Student: The target is a YbjN domain-containing protein from Micrococcales.

Target sequence: MSGPGWLLRVLGGLPKPTKRPSPDDEPPRPLSRDRIGDYLLGRGYRFVVDEDGDLTGTWDGSRFWFLMLGEQEEILQVRGRWHRTFTLEQRAAVGLAVNDWNRERIWPKAYLREEDGAIALYSEVSADFEPGVTDLQLAQLVACGLGTGVQMFAALDGLLPRDETPPDDLPDN

Starting binder: PSEEELKQQALDVAKKALREDYDIYNFDDYDIITKKDIFAPTDAFIVNVPSKIDGFSLQLYLEYLPN

Predicted structure:
Amino acid sequence: MSGPGWLLRVLGGLPKPTKRPSPDDEPPRPLSRDRIGDYLLGRGYRFVVDEDGDLTGTWDGSRFWFLMLGEQEEILQVRGRWHRTFTLEQRAAVGLAVNDWNRERIWPKAYLREEDGAIALYSEVSADFEPGVTDLQLAQLVACGLGTGVQMFAALDGLLPRDETPPDDLPDN
Amino acid sequence: PSEEELKQQALDVAKKALREDYDIYNFDDYDIITKKDIFAPTDAFIVNVPSKIDGFSLQLYLEYLPN
């Protein structure tokens, strides 16, 4: 398109809560790993089952898990881990950016974890499907978790130093 | 254009999409919030559309393309 314009993307969304089906509505069914896997396969996505039995794969270089949580495994959480890590010295600055993110955005929830002497960044989007979930609702939540997670990681990649140059290592003896 | 003018344009584009793609016409049912994306290198805006009346919610990303 020539001239000024706008690019619009849907980063994510949550469907209306499950309600009594009408004649034209898909009936909700219990959440299950097979249904999550069917969605992923239908999109042509690659994934594996990890050693905890959870579906997992990689989007835009970052790892995502599709977790069933809660006492009845009624909660679907799409959790991402950014492919970059930060040093412990960077924790305060990254923490401020994460705090600003959570204040400014509905999705995803962002948080930091210390892992193996480095700082990892995570994304989460969750929904409670205790009443059941339609295939459309399941697809919308998975798309929200993946889309908003990838967008957040890309946004933070553009603003934060990728890696600090090591300080002068003299005297590193 | 000013940031406030671009912000209003982003909101207008979002409302058009809400009408056309989501059949949403009564915007009083939503707490629509438009904010500049402080994380973008470009003029981009986040339009949040949380429902006041049910659990529906939507997050839209609007990027201004000056040419």

All structures and binding outcomes here are computed predictions, not assay results.

Is changing glutamine 9 to glutamate likely to harm binding? This binder helix residue lies against the target's Trp6 and hydrogen-bonds to it.

Tutor: No, it is likely neutral, so the parent stays. Glu9 keeps both interactions, presumably because it has a similar shape and also accepts hydrogen bonds.

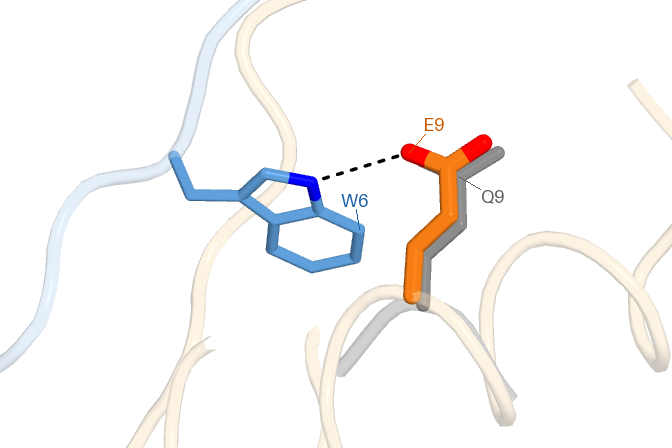
Glutamine 9 to glutamate beside Trp6, with the old side chain gray, the new one orange and target residues blue. Each close-up shows one of several predicted models, with close polar atoms joined by dashes; only those that persist from model to model count as bonds in the text.

Student: How does a mutant with phenylalanine 39 to leucine and glutamine 59 to arginine compare with the parent? Phe39, in a loop, touches the target's Trp101, Leu156 and Leu159. Gln59, in the third strand, pairs with the target's backbone at Leu11 and Gly12, touches Leu11, Arg105 and Trp107, and hydrogen-bonds to the backbone of Ile106 and Trp107.

Tutor: It is predicted to bind comparably and is not kept. Leu39 reaches only Trp101. Arg59 keeps the strand pairing but loses the bonds to Ile106 and Trp107, and brings positive charge near Arg105. New binder contacts with the target's Pro15 and Pro17 might compensate, but the replacements cannot be judged separately.

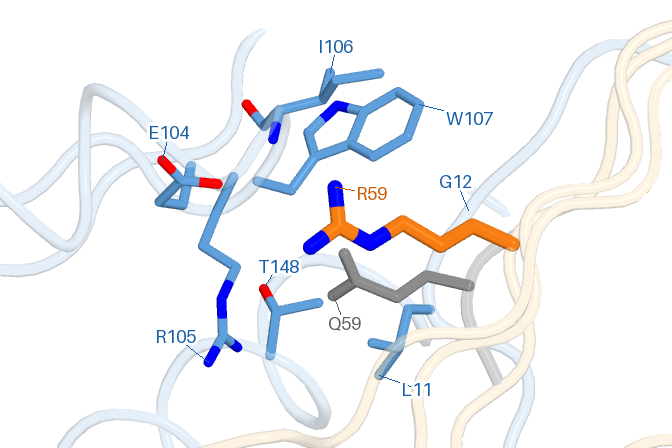
Glutamine 59 to arginine, with target residues including Leu11, Gly12, Arg105, Ile106 and Trp107.

Student: Does glutamate 63 to leucine improve binding? Glu63 pairs through its backbone with the target's Leu7.

Tutor: No, predicted binding stays about the same, and the parent is retained. Leu63 keeps the pairing and adds side-chain contact with Leu7. Binder contacts with the target's Arg9 and Lys16 disappear, perhaps cancelling the gain.

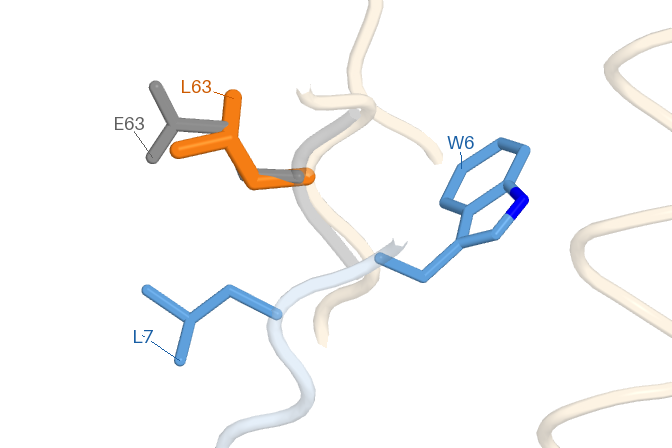
Glutamate 63 to leucine near the target's Trp6 and Leu7.

Student: Is serine 57 to glutamine likely to hurt? Ser57, in the same strand, makes a backbone hydrogen bond with the target's Leu14 and touches its Trp107.

Tutor: No, it is likely beneficial, and this mutant becomes the parent. Gln57 preserves those interactions and also rests against Leu14. Its longer side chain probably covers surface that serine cannot reach.

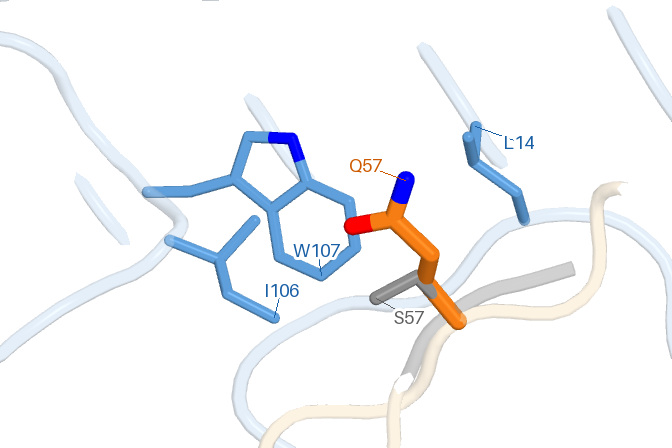
Serine 57 to glutamine among the target's Leu14, Ile106 and Trp107.

Student: How does binding compare after alanine 17 to phenylalanine? Ala17, in the binder's helix, only grazes the target's Leu8.

Tutor: It is predicted to match the parent, which stays. The ring settles against the target's Leu8 and Val10, so there seems to be room, but extra hydrophobic contact brings no clear benefit.

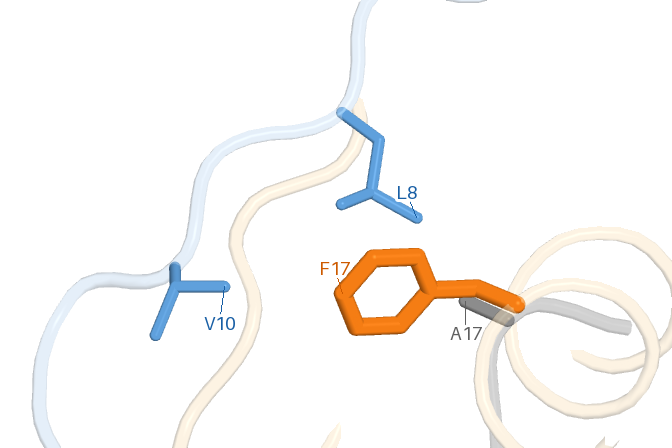
Alanine 17 to phenylalanine beside the target's Leu8 and Val10.

Student: Does leucine 58 to tryptophan strengthen binding? This strand residue brushes the target's Val10, Gly12, Gly13, Ile106 and Trp107.

Tutor: No, the prediction is weaker binding, so it is dropped. Trp58 hydrogen-bonds to the target's Leu14 backbone and touches its Lys16, while the binder's Phe56 loses contact with Lys16. The bulky ring may displace its neighbours.

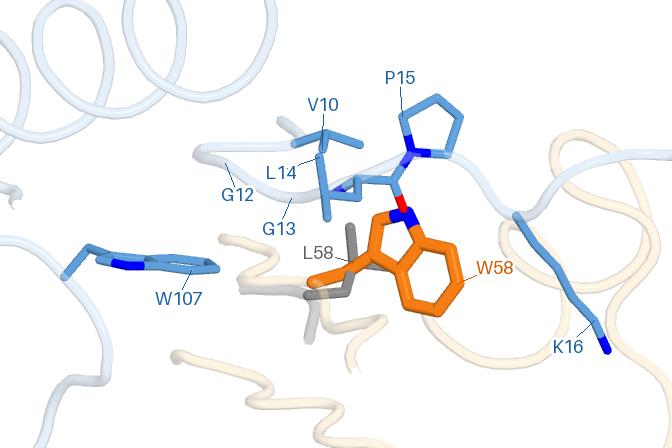
Leucine 58 to tryptophan, with the target's Val10, Gly12 through Lys16, and Trp107.

Student: Is alanine 10 to valine, together with glutamate 63 to leucine, likely to be harmful? Ala10 sits against the target's Trp6, and Glu63 pairs with its Leu7.

Tutor: Yes, likely harmful, so neither is kept. Val10 still touches Trp6, and Leu63 again rests on Leu7. Since Leu63 alone looks neutral in the earlier parent, suspicion falls on valine, whose branching suits helices poorly and could crowd Trp6. No mutant isolates it, though.

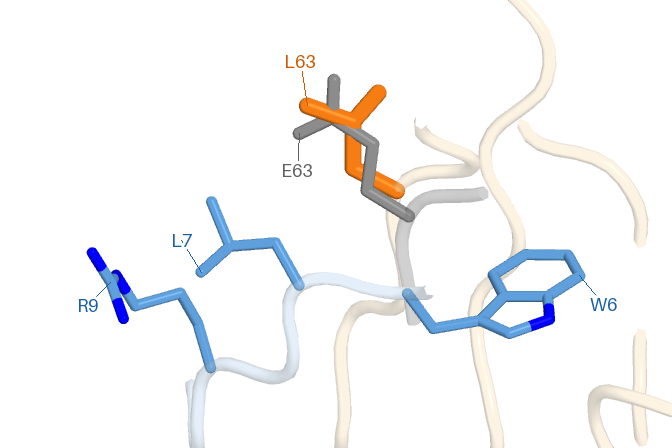
Glutamate 63 to leucine with the target's Trp6, Leu7 and Arg9.

Student: Where does tyrosine 61 to serine leave binding? Tyr61 pairs with the backbone of the target's Arg9 and lies against both Arg9 and Leu11.

Tutor: It is predicted to bind better than the parent and takes its place. Ser61 keeps the pairing and the Leu11 contact, but its side chain no longer rests on Arg9. Removing the ring may free that arginine to meet the binder's Glu63, although that is only an inference.

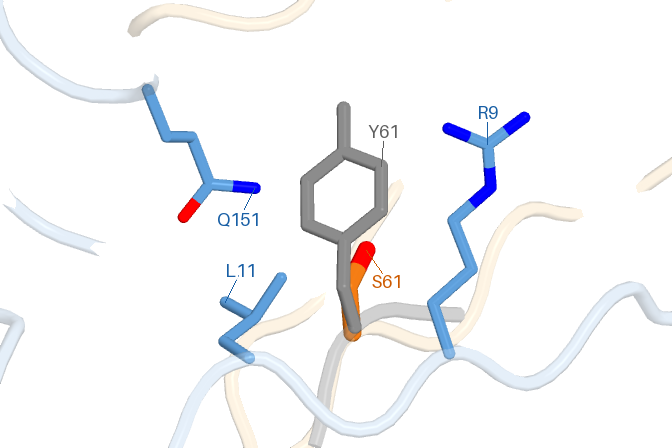
Tyrosine 61 to serine near the target's Arg9, Leu11 and Gln151.

Student: Does proline 50 to arginine help? Pro50, in the binder's second strand, touches the target's Ile106.

Tutor: Yes, predicted binding goes up, making this the new parent. Arg50 touches the same isoleucine, so the contacts don't explain the gain. Possibly the strand benefits from losing proline's backbone constraint.

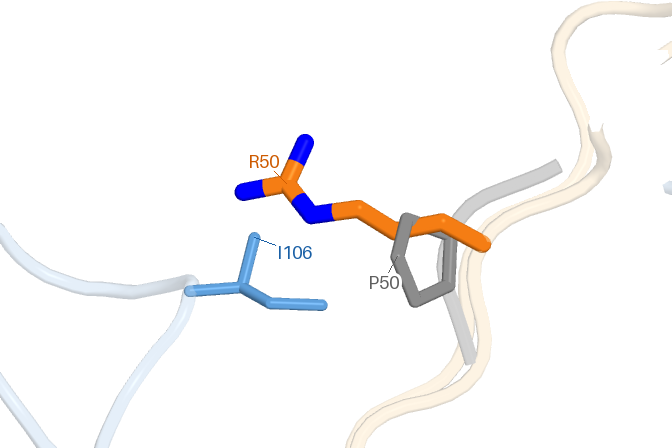
Proline 50 to arginine beside the target's Ile106.

Student: In this parent, is glutamine 9 to glutamate likely to do harm? Gln9 still touches and hydrogen-bonds to the target's Trp6.

Tutor: No, it is again likely neutral and is left out. Glu9 holds Trp6 in the same way. A salt bridge between the binder's Glu63 and the target's Arg9 disappears, with no evident cost.

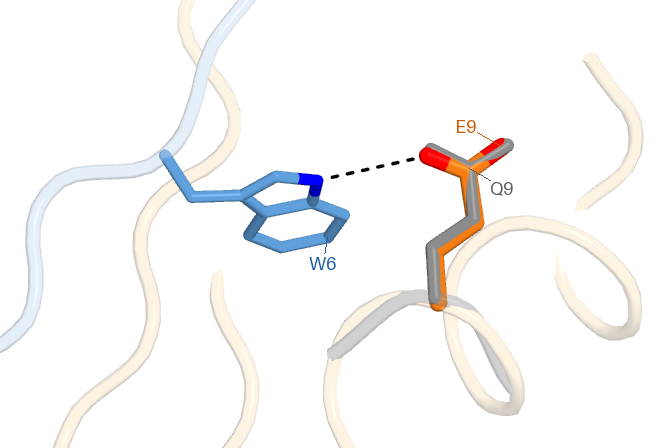
Glutamine 9 to glutamate next to the target's Trp6.

Student: How does glutamine 59 to methionine compare? Besides its strand pairing, Gln59 touches the target's Leu11, Arg105 and Trp107 and bonds to the backbone of Ile106 and Trp107.

Tutor: It is predicted to bind worse, so the parent stands. Met59 keeps the pairing and touches Leu11 and Trp107, but loses Arg105 and the bonds to the target's loop, which it has no amide to make. The binder's Ile38 and Phe39 also shed contacts. Those bonds probably help, though the earlier arginine double mutant manages without them.

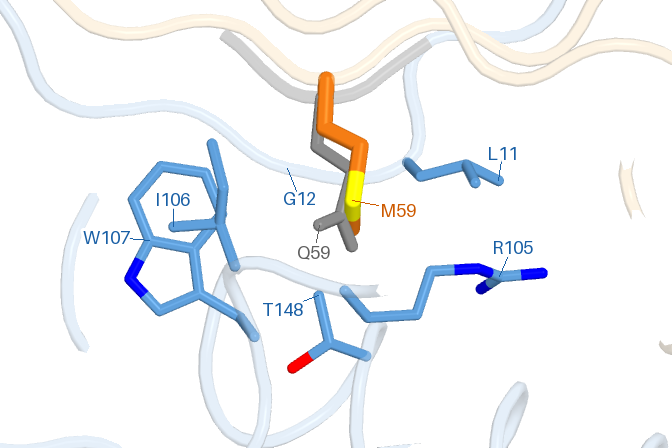
Glutamine 59 to methionine, with the target's Leu11, Gly12, Arg105, Ile106 and Trp107.

Student: Does combining leucine 6 to glutamine with glutamine 59 to lysine improve binding? Leu6, in the helix, lies on the target's Trp6, while Gln59 links the target's strand to its Arg105–Trp107 loop.

Tutor: No, predicted binding is far worse, and both are discarded. Gln6 still touches Trp6 but is more polar. Lys59 keeps the strand pairing and Leu11, loses the loop bonds and sits near the like-charged Arg105. The binder's Lys35 also lets go of the target's Arg103 and Glu104. Either replacement could contribute, and charge alone is a doubtful explanation given the arginine mutant.

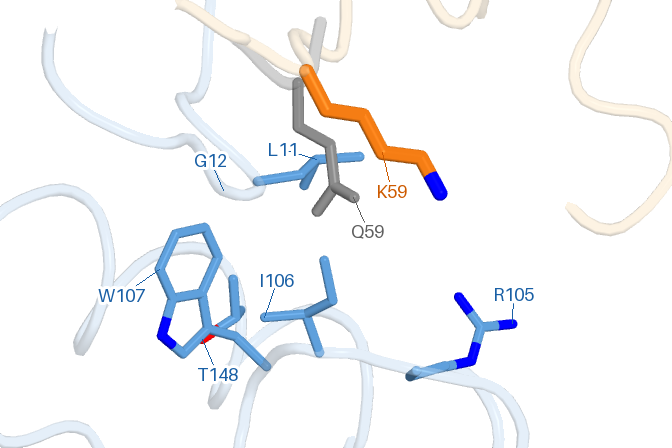
Glutamine 59 to lysine, with the target's Leu11, Gly12, Arg105, Ile106 and Trp107.

Student: Are lysine 35 to asparagine and alanine 40 to serine likely to be harmful together? Lys35, in the first strand, bonds to the target's Arg103 backbone and touches its Glu104. Ala40, in a loop, has no lasting target contact.

Tutor: No, they are likely beneficial, and both enter the parent. Asn35 still touches Glu104 and now bonds to that residue's backbone instead, while Ser40 makes no consistent contact. The short amide may fit better, but serine could also help by shaping the loop, so the credit belongs to the pair.

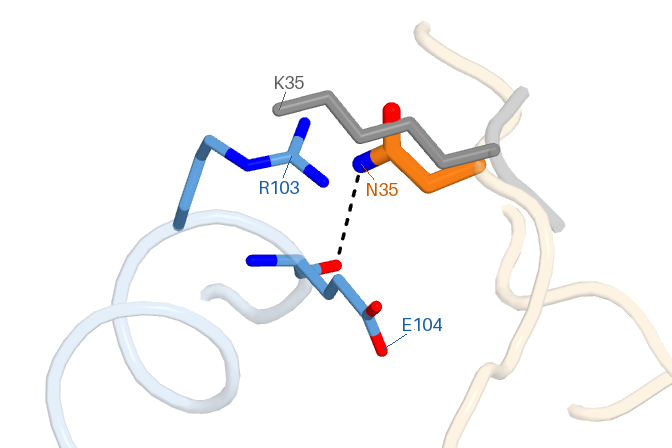
Lysine 35 to asparagine beside the target's Arg103 and Glu104.

Student: How does the binder compare after phenylalanine 39 to tyrosine? Phe39 now nestles among the target's Ala97, Asp100, Trp101, Leu156 and Leu159.

Tutor: It is predicted to bind far worse, so Phe39 stays. Tyr39 touches only Trp101 and Ala155, and the binder's Asn35 loses its bond to Glu104. This largely hydrophobic pocket between helices probably cannot accommodate the hydroxyl, forcing the ring to shift.

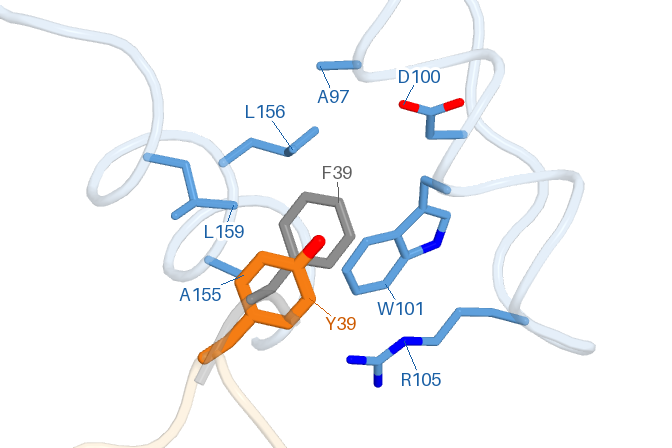
Phenylalanine 39 to tyrosine, with the target's Ala97, Asp100, Trp101, Ala155, Leu156 and Leu159.

Student: Does aspartate 54 to phenylalanine raise affinity? Asp54, in a binder loop, touches the target's Lys16 and Pro17.

Tutor: No, predicted affinity falls, and the parent is unchanged. Phe54 finds no stable contact with the target. A small acidic residue probably suits the neighbouring lysine better than a hydrophobic ring does.

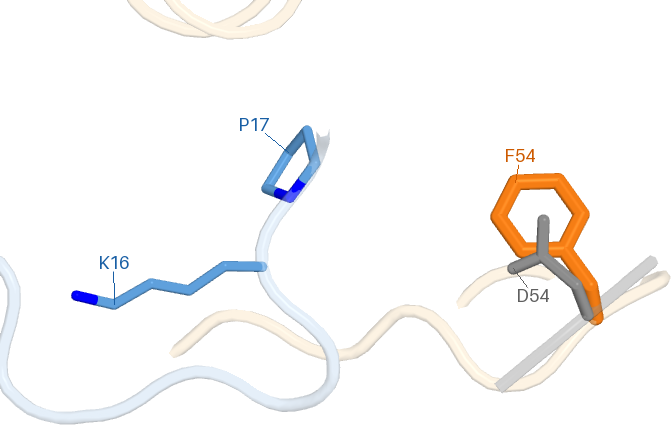
Aspartate 54 to phenylalanine near the target's Lys16 and Pro17.

Student: Is aspartate 54 to tyrosine, at that same contact with Lys16 and Pro17, likely to hurt?

Tutor: Yes, it is likely harmful and is set aside. Tyr54 also fails to settle on the target. The hydroxyl apparently cannot make up for aspartate's charge or compact shape.

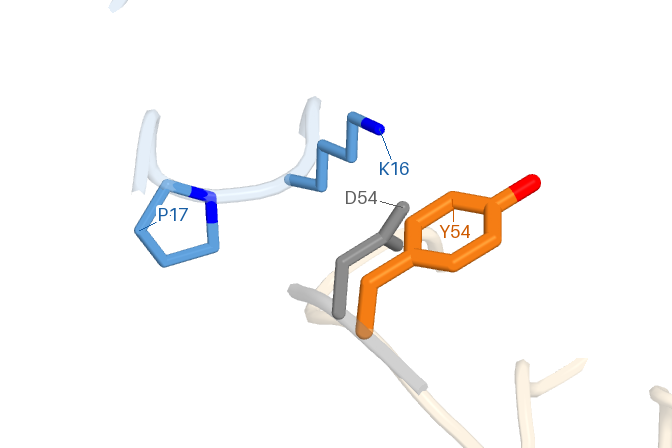
Aspartate 54 to tyrosine near the target's Lys16 and Pro17.

Student: How does aspartate 54 to glutamate with leucine 62 to phenylalanine compare? Asp54 meets the target's Lys16 and Pro17, and Leu62, in the third strand, rests on its Trp6 and Leu8.

Tutor: Predicted binding is far worse, so neither is adopted. The mutant has no reliable modelled position on the target, leaving its contacts unknown. Phe62 might crowd the paired strands, or the longer Glu54 might upset its loop.

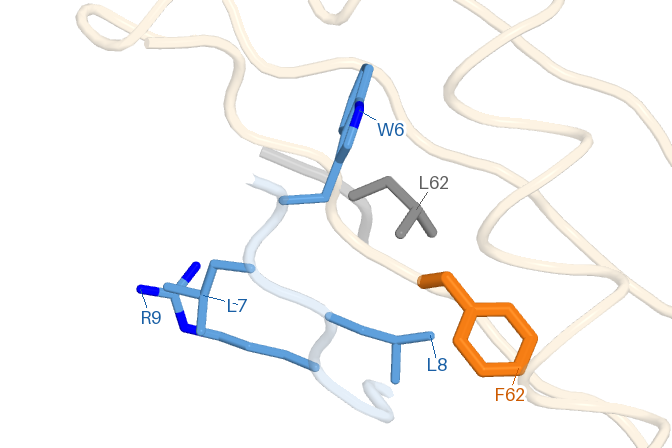
Leucine 62 to phenylalanine, overlaid on the parent's pose, with the target's Trp6, Leu7, Leu8 and Arg9.

Student: Does phenylalanine 39 to leucine, on its own, improve binding? Phe39 occupies the target's pocket of Ala97, Asp100, Trp101, Leu156 and Leu159.

Tutor: No, it is predicted to bind far worse, and the parent stays. Leu39 reaches only Trp101 and Leu159, and the binder's Asn35 again loses its bond to Glu104. Leucine probably underfills the pocket. It looks tolerable alongside Arg59 in the starting binder, so the cost may depend on that partner or on Phe39's more extensive contacts in this parent.

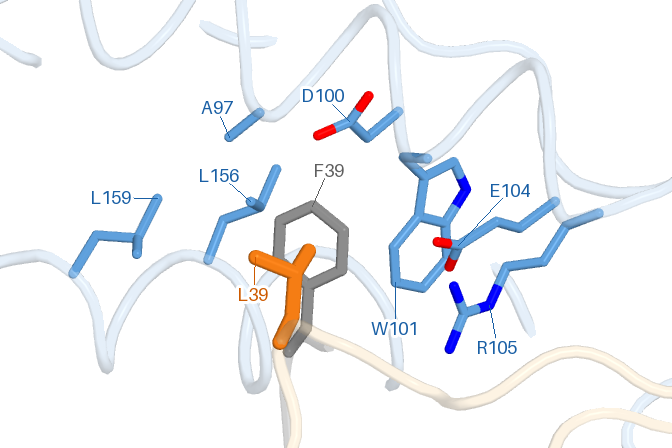
Phenylalanine 39 to leucine, with the target's Ala97, Asp100, Trp101, Glu104, Leu156 and Leu159.

Student: Which design is best overall, and what does this target want?

Tutor: The best carries lysine 35 to asparagine, alanine 40 to serine, proline 50 to arginine, serine 57 to glutamine and tyrosine 61 to serine. It is predicted to bind far better than the start, with a confidently modelled interface.

Final binder: PSEEELKQQALDVAKKALREDYDIYNFDDYDIITNKDIFSPTDAFIVNVRSKIDGFQLQLSLEYLPN

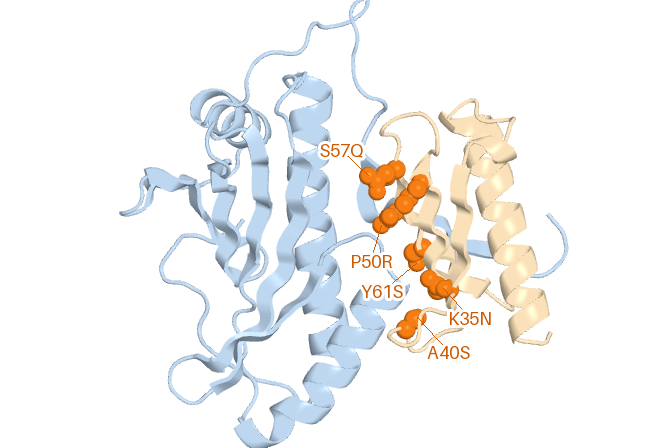
The whole final complex, with the target pale blue, the binder pale orange and side chains that differ from the start as orange spheres.

Tutor: The predictions favor a binder strand, residues 57 to 65, paired with the target's backbone from Gly5 to Leu14. Along it, they prefer glutamine at 57, leucine over tryptophan at 58, an amide at 59 that reaches the target's Ile106 and Trp107 backbone, and a small serine at 61. The binder's Leu6, Gln9, Ala10, Val13 and Leu62 surround the target's Trp6, with glutamate also acceptable at 9.

They also favor phenylalanine at 39 in the target's Trp101 pocket, Asn35 together with Ser40, arginine over proline at 50, and aspartate at 54 beside the target's Lys16. The binder's Asp37 and Glu63 form modelled salt bridges with the target's Arg105 and Arg9.

In the best design's setting, the predictions argue against tyrosine or leucine at 39, aromatic rings at 54 and methionine at 59. Gln6, Val10, Glu54, Lys59 and Phe62 are suspect, but appear only in double mutants. Added hydrophobic contact at 17 or 63 brings no clear predicted gain.